The target is UPF0122 protein GXZ77_09330 from Eubacteriales: MPNDKLLKTLLYDFYGDLLTDKQRAYYSLRHNEDLSLAEIAEQAGISRQGVHDILTRAENTLIQTEDKTGLIRRFTQLQKDIDAALEIVAKLEEAVADEPAAQLIRELEDILGRMKG

The starting binder is a nanobody, numbered sequentially along its chain: QVQLQESGGGLVQPGSSLRLSCAASGFTSSVAFMHWVRQAPGKGPEWVSIISDLIDDTNYATSVKGRFSISRDNPSKTLYLQMNSLRPEDSAVYYCARSKYGFDESPYDIGRIDYRGQGTQVTVSS

The two are predicted to dock like this:
């Protein structure tokens, strides 16, 4: 699911270093390589239930950290604001023919583009 | 204590618009999915729309795509469903609902819903 994968990617990117090495490895197999719990269990040589428990603990760590820090929420709001600003810039480019102003608009677009993560 | 309260339903003519609201309280986690689900008389529940609470990513059932829009207001903890171009087949009780984030679970599976409200009736009739 697209929404589910983006959210899992953001949690891992922001907080993956808080996971143990084992948790991180299993989370990455599930998230980045889309392995099922059964496939991870087969590769790891443990039960499917053991994989589920490790992933559940990893997920809880990531979620609790976001609940306390709010860093992903702040990041996603910033990305939305930058996208909205870029839409305004695009309208300005269409409306402005004067070269000194057009150059400033292109510079603003470049700055906003660099702010997008 | 988790509470969800829907409002904004009513009787309208085909082609009309309505905006449903859902007031949410008592939630401690921001990593969740919010849904609109509807149930017509004599039918099973039908998933309508979803929004990721954290990243505001949205999706819709094919039957409502392009006509309905889900959104939320973080300061007021309110979920909305804007319904445009309403049809008689949209008549149902509409519920807002919440499901937890899960690594091996589909957020679109209505059997995964943890909480839902009491519902608001929408009737589209000529």
């Amino acid at each position: 699911m697209p929404n589910d994968k983006l959210l899992k990617t953001l949690l891992y990117d922001f907080y993956g270093d808080l996971l143990t090495d084992k948790q991180r490895a299993y989370y990455s197999l599930r998230h980045n390589e889309d392995l099922s719990l059964a496939e991870i269990a087969e590769q790891a040589g443990i039960s499917r239930q053991g994989v589920h428990d490790i992933l559940t603990r990893a997920e809880n760590t990531l979620i609790q950290t976001e609940d306390k820090t709010g860093l992903i929420r702040r990041f996603t709001q910033l990305q939305k604001d930058i996208d909205a600003a870029l839409e305004i810039v695009a309208k300005l480019e269409e409306a402005v023919a004067d070269e000194p102003a057009a150059q400033l608009i292109r510079e603003l677009e470049d700055i906003l583009g660099r702010m997008k993560g | 204590q988790v509470q969800l309260q829907e409002s904004g339903g009513g009787l309208v003519q085909p082609g009309s618009s309505l905006r449903l609201s859902c007031a949410a309280s008592g939630f401690t986690s921001s990593v969740a999915f919010m849904h609109w689900v509807r149930q017509a008389p004599g039918k099973g529940p039908e998933w309508v729309s979803i929004i990721s609470d954290l990243i505001d990513d949205t999706n819709y059932a094919t039957s409502v795509k392009g006509r309905f829009s889900i959104s939320r207001d973080n300061p007021s903890k309110t979920l909305y469903l804007q319904m445009n171009s309403l049809r008689p087949e949209d008549s149902a009780v509409y519920y807002c609902a919440r499901s937890k984030y899960g690594f091996d679970e589909s957020p679109y599976d209505i059997g995964r819903i943890d909480y839902r409200g009491q519902g608001t009736q929408v009737t589209v009739s000529s």

The site combines the target's Met1 and Pro2 with helical surfaces bearing hydrophobic residues such as Leu7 and Ile63 and charged ones such as Arg30, Glu59 and Asp67. All structures and outcomes here are computed, not measured. Each candidate modifies the baseline, the best design so far; replaced residues belong to the binder, and the partners they touch belong to the target.

What does Phe33→Leu + Ile55→Val do, when Phe33 in CDR1 grazes Asp4 and Leu7, and Ile55 in CDR2 rests against Leu6 and Leu7? It is predicted to destabilize the complex, and no reliable pose emerges. Trimming both side chains may leave hydrophobic surface poorly covered.

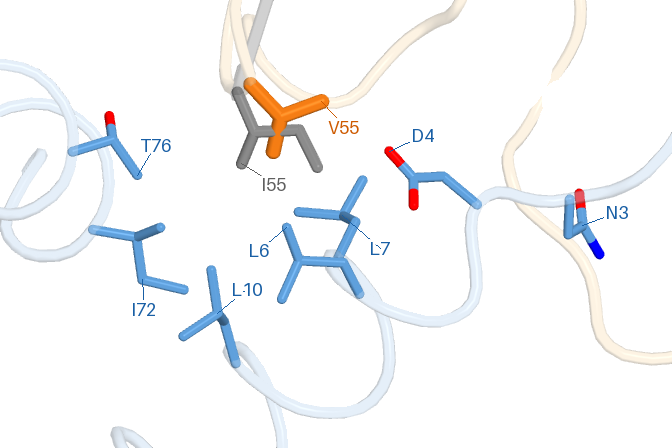
Ile55→Val near target Leu6 and Leu7, with the old side chain gray, the new one orange and target residues blue. Dashes in these pictures mark polar contacts in a single prediction; the discussion ignores those that don't recur across predictions.

How about Thr28→Asn + Phe103→Asp? Thr28 in CDR1 brushes Asp67, while Phe103 in CDR3 lies against Lys8, Leu55 and Glu59. This pair is predicted to destabilize the complex. Its pose is uncertain, but aspartate might be repelled by target Glu59.

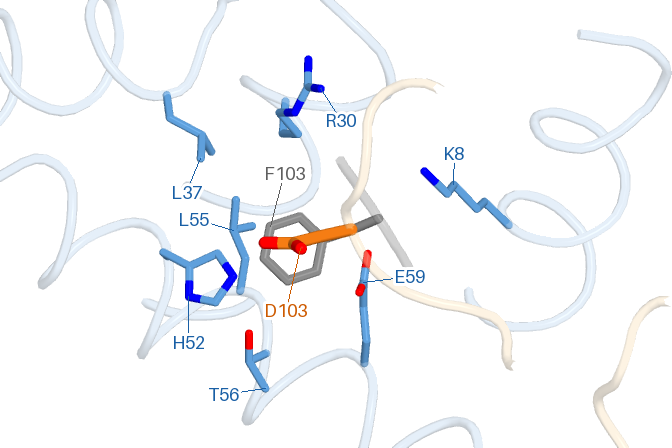
Phe103→Asp near target Lys8, Leu55 and Glu59.

What happens with Phe103→Ser + Asp104→Glu, changing that same phenylalanine and a neighbor that touches Leu37? The candidate is predicted to stabilize the complex and becomes the baseline. Glu104 forms a salt bridge with Arg30 and contacts Leu37 and His52, while Ser103 only skims Glu59 and binder Gly102 loses its backbone hydrogen bond there. Glutamate's longer reach may help, although the two effects cannot be separated.

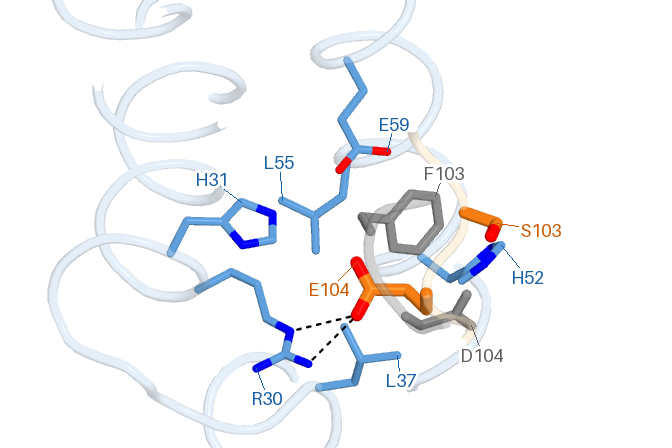
Phe103→Ser + Asp104→Glu near target Arg30, Leu37 and Glu59, with the old binder laid onto the new pose.

Does Phe33→Tyr + Thr58→Tyr matter, given that Phe33 only grazes Asp4 and Leu7, and Thr58 in CDR2 has no steady partner? Together they are predicted to stabilize the complex, and both are kept. Tyr33 hydrogen-bonds to Asp4, and Tyr58 brushes Met1 and Pro2. Binder Asp57 gains a hydrogen bond to the Met1 backbone, while binder Asp56 loses its salt bridge with Lys80. A better grip on the target's N-terminus plausibly outweighs that loss.

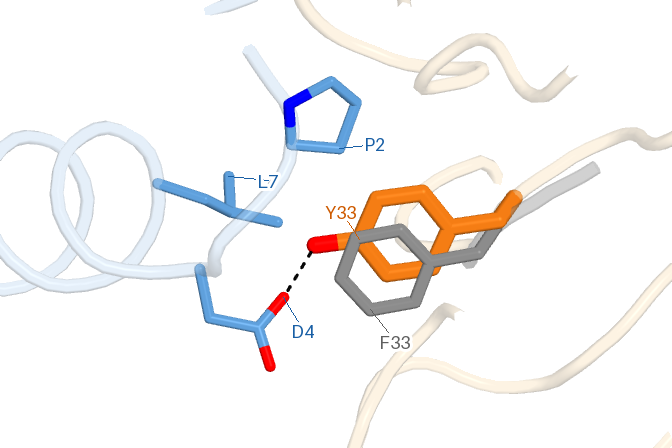
Phe33→Tyr near target Pro2, Asp4 and Leu7.

What of Gly102→His, at a CDR3 position lightly touching Asp4 and Glu59? It is predicted to stabilize the complex and joins the baseline. Histidine merely skims Glu59, so its contacts do not explain the gain; replacing a flexible glycine may steady the loop.

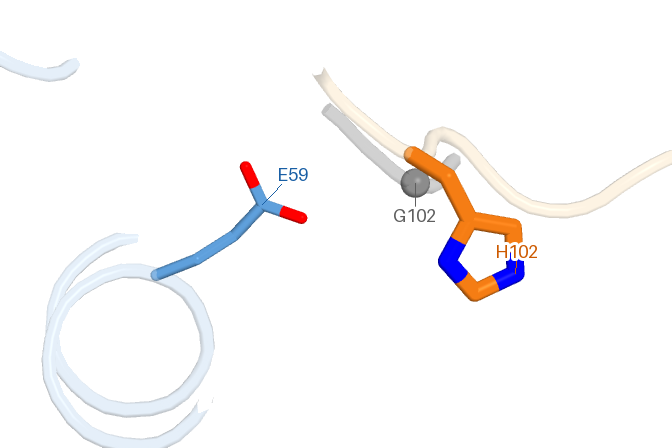
Gly102→His beside target Glu59.

Binder Ser103 now rests on Lys8 and hydrogen-bonds to Glu59 through both backbone and side chain, so what follows from the reversal Ser103→Phe? It is predicted to destabilize the complex. Phenylalanine makes backbone hydrogen bonds to Lys8 and Glu59, but binder Tyr101 loses contact with Leu11. The missing serine hydroxyl probably matters.

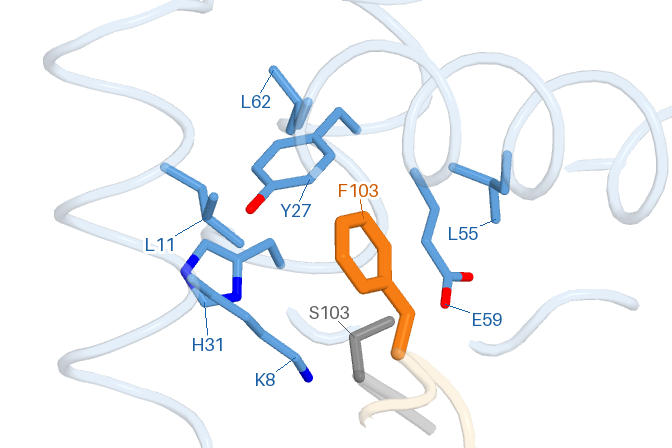
Ser103→Phe near target Lys8, Leu11 and Glu59.

Where does Asp57→Tyr + His102→Lys lead? Asp57 in CDR2 bonds to the Met1 backbone and touches Met1, Pro2 and Leu6, while His102 skims Glu59. The pair is predicted to destabilize the complex greatly. Tyr57 lies against Pro2 and Asn3 without that bond, and Lys102 forms no salt bridge with Glu59. A loosened hold on the N-terminus may be responsible.

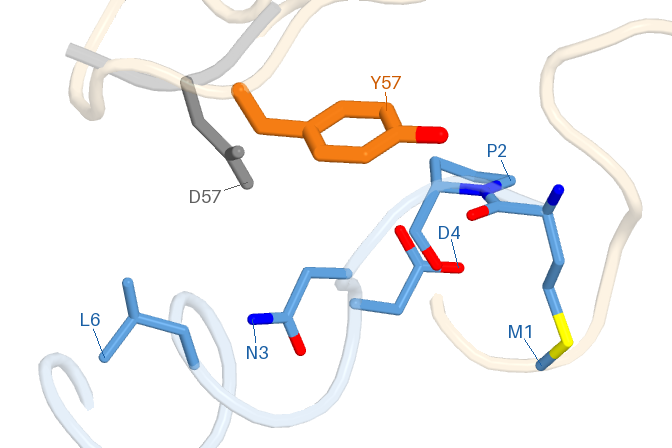
Asp57→Tyr near target Met1, Pro2 and Asn3.

How does Val31→Tyr + Ser103→Tyr fare, with Val31 in CDR1 against Ile63 and Glu66, and Ser103 bonded to Glu59? A large destabilization is predicted. Tyr31 meets Leu7 and Ile63, while Tyr103 hydrogen-bonds to His31 and spreads across His52, Leu55, Thr56 and Glu59. Despite new salt bridges elsewhere, binder Ser29 loses Asp67 and binder Ile55 loses Leu10, suggesting that the rings shift the nanobody's seating.

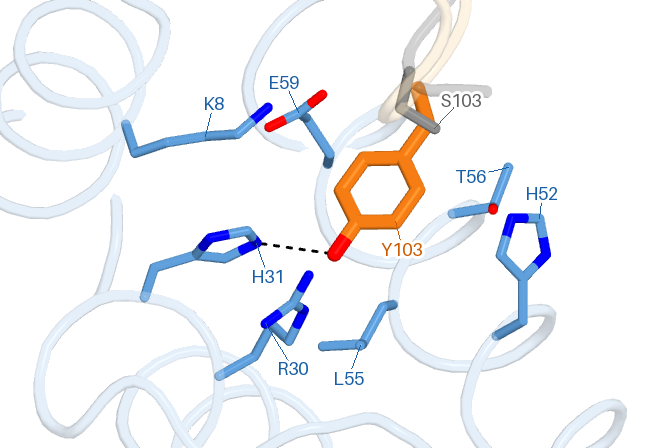
Ser103→Tyr near target His31, His52 and Glu59, with the old binder laid onto the new pose.

What does Ile55→Val do alone, now that the isoleucine covers Leu6, Leu7 and Leu10? Removing one carbon is predicted to destabilize the complex. Valine reaches the same leucines, though perhaps less snugly, and binder Tyr101 slips away from Leu11.

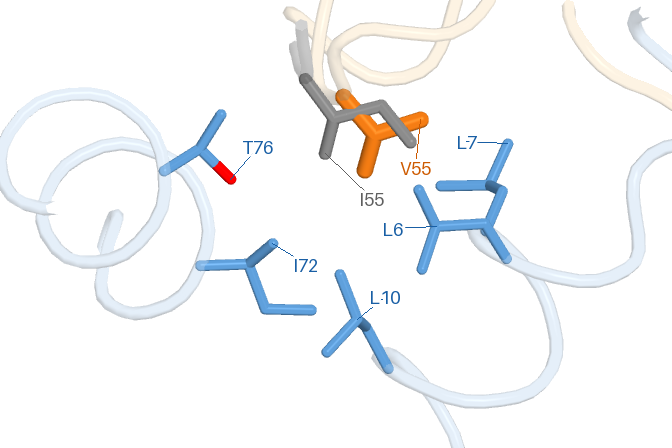
Ile55→Val near target Leu6, Leu7 and Leu10.

And Leu54→Trp + Tyr108→Asn? Leu54 in CDR2 sits against Glu66, Ile72 and Arg73, while Tyr108 in CDR3 rests on Pro2 and hydrogen-bonds to its backbone. These replacements are predicted to destabilize the complex severely, leaving no dependable pose. Tryptophan may be too bulky, asparagine too short, or both.

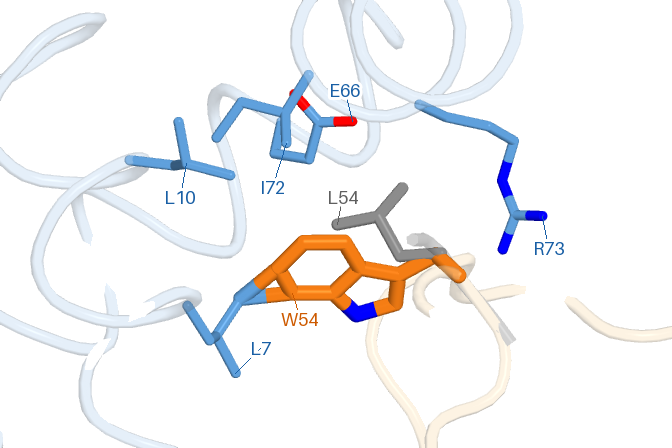
Leu54→Trp near target Glu66, Ile72 and Arg73.

What comes of Ser30→His + Ile50→Met, where the Ser30 backbone in CDR1 bonds to Asp67 and Ile50 in CDR2 touches Pro2? The prediction is a destabilized complex. His30 keeps that bond and adds one to Glu66, and Met50 still meets Pro2. However, binder Asp57 lets go of Met1, which may cost more than histidine gains.

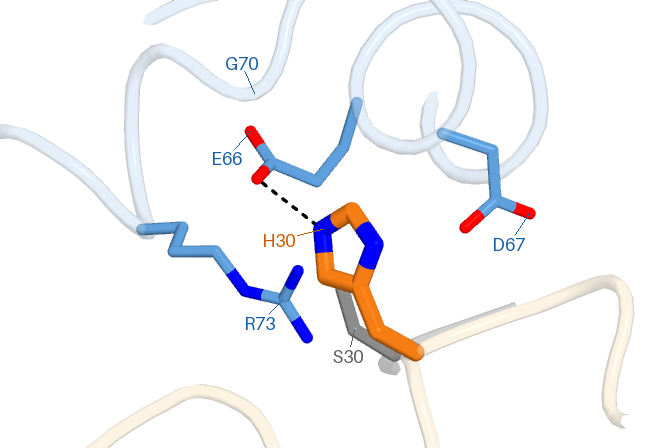
Ser30→His near target Glu66, Asp67 and Arg73.

How does Ser103→Arg play out, given serine's hydrogen bonds to the acidic Glu59? It is predicted to destabilize the complex. Arginine does form a salt bridge with Glu59 and reaches His31 and Leu55, so the contacts alone do not explain this. Confining a long, charged side chain may cost more than the pairing returns.

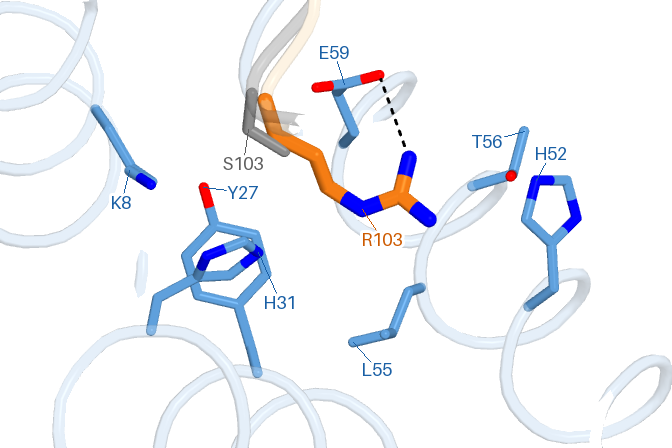
Ser103→Arg near target His31, Leu55 and Glu59.

What about Ile50→Val + Tyr101→Phe, with Ile50 on Pro2 and Tyr101 in CDR3 among Leu7, Leu11, Glu59 and Ile63? This candidate is predicted to destabilize the complex. Val50 scarcely reaches Pro2, while Phe101 keeps tyrosine's partners and adds Asp4 and Lys8. Either the thinner packing or the missing hydroxyl could be the cause.

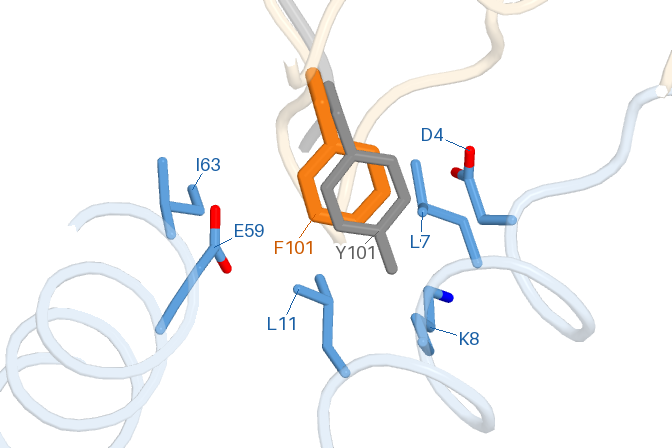
Tyr101→Phe near target Leu7, Leu11, Glu59 and Ile63.

What happens when Asp57→Gly + Ser103→Tyr changes the side chains bonded to Met1 and Glu59, respectively? The complex is predicted to be strongly destabilized. Gly57 only brushes Pro2 and Asn3, while Tyr103 again bonds to His31 and binder Ile55 again loses Leu10. Broad aromatic contact apparently cannot make up for the original hydrogen bonds.

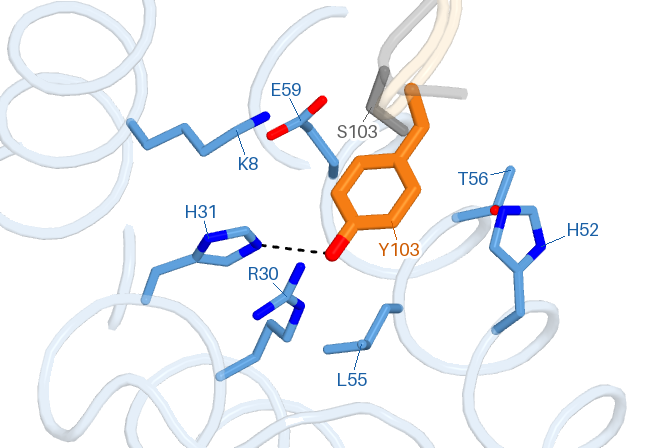
Ser103→Tyr near target His31, Leu55 and Glu59, with the old binder laid onto the new pose.

How does Asp57→Tyr + Tyr101→Phe compare, altering the link to Met1 and the ring between Leu7 and Ile63? It is predicted to destabilize the complex greatly. Tyr57 contacts only Asn3, Phe101 again adds Asp4 and Lys8, and binder Tyr108 loses its bond to Pro2. Every candidate lacking Asp57 so far fares far worse, which implicates that residue without isolating it.

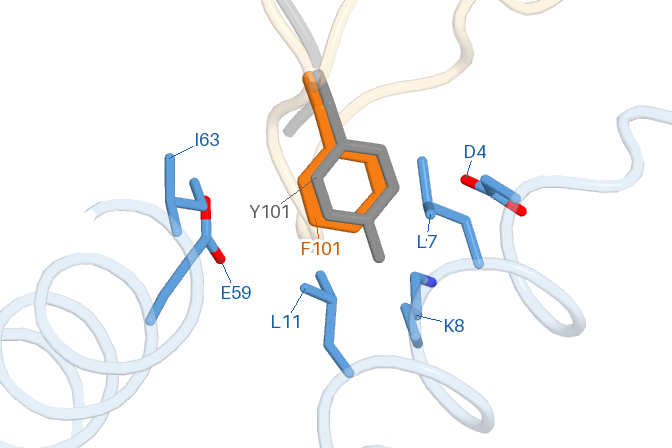
Tyr101→Phe near target Asp4, Leu7 and Lys8.

What does Ile55→His + Asp56→Gln bring, where Ile55 covers three target leucines and Asp56 leans on Lys80? A severe destabilization is predicted, with no trustworthy pose. Polar histidine probably suits the leucine patch poorly, though losing the negative charge beside Lys80 may contribute.

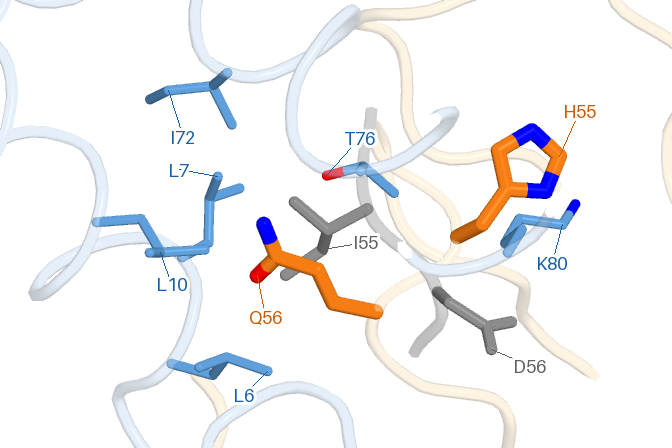
Ile55→His + Asp56→Gln near target Leu6, Leu7, Leu10 and Lys80, with the variant laid onto the earlier design's pose.

What is the effect of Tyr108→His, exchanging the ring that rests on Pro2 and bonds to its backbone? The exchange is predicted to destabilize the complex. Histidine hardly reaches Pro2, and binder Asp57 loses Met1 too, suggesting that these neighboring contacts support each other.

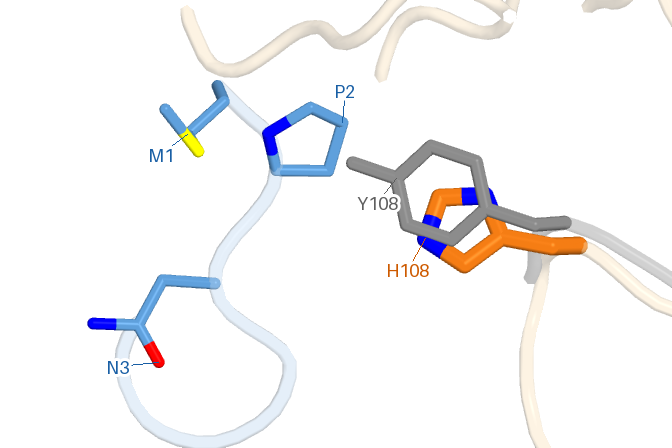
Tyr108→His near target Met1, Pro2 and Asn3.

What does Tyr101→Phe do by itself, amid Leu7, Leu11, Glu59 and Ile63? Removing the hydroxyl is predicted to destabilize the complex. The ring keeps those partners and adds Asp4 and Lys8, so no lost contact explains it; the hydroxyl may simply suit these partly charged surroundings.

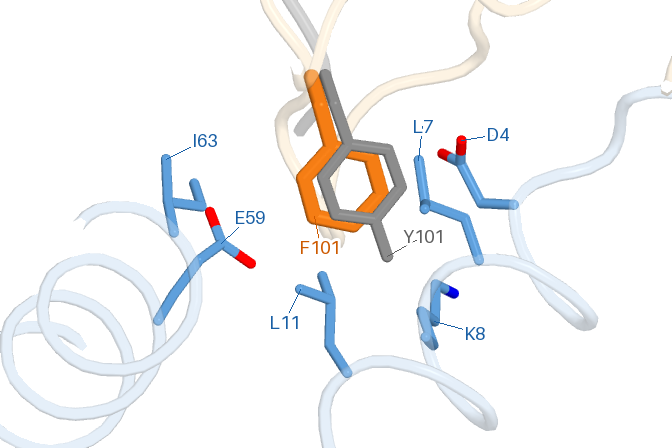
Tyr101→Phe near target Lys8, Leu11 and Glu59.

The best design overall carries Phe33→Tyr + Thr58→Tyr + Gly102→His + Phe103→Ser + Asp104→Glu: QVQLQESGGGLVQPGSSLRLSCAASGFTSSVAYMHWVRQAPGKGPEWVSIISDLIDDYNYATSVKGRFSISRDNPSKTLYLQMNSLRPEDSAVYYCARSKYHSEESPYDIGRIDYRGQGTQVTVSS

Its complex is predicted to be far more stable than the starting one, with moderate confidence in the modelled interface.

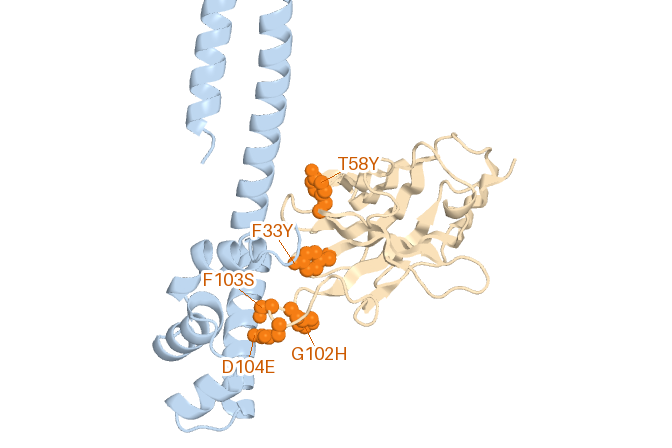
The final complex, with the target pale blue, the binder pale orange and side chains that differ from the start as orange spheres.

So what does this target want? The predictions favor aliphatic side chains in CDR2, with binder Leu54 against target Ile72 and binder Ile55 across Leu6, Leu7 and Leu10, alongside a tyrosine at binder position 101. They favor holding target Met1 and Pro2 through hydrogen bonds from binder Asp57 and Tyr108, supported by packing from Tyr33 and Ile50. Polar pairs complete the interface: binder Ser29 and Ser30 with Asp67, a small hydroxyl-bearing Ser103 with Glu59, and an acidic Glu104 with Arg30.

The predictions also prefer histidine to glycine at binder position 102. They disfavor bulk at 103, shortening Ile55, the tested replacements of Tyr101 and Tyr108, and combinations that remove Asp57, even when new contacts appear in exchange.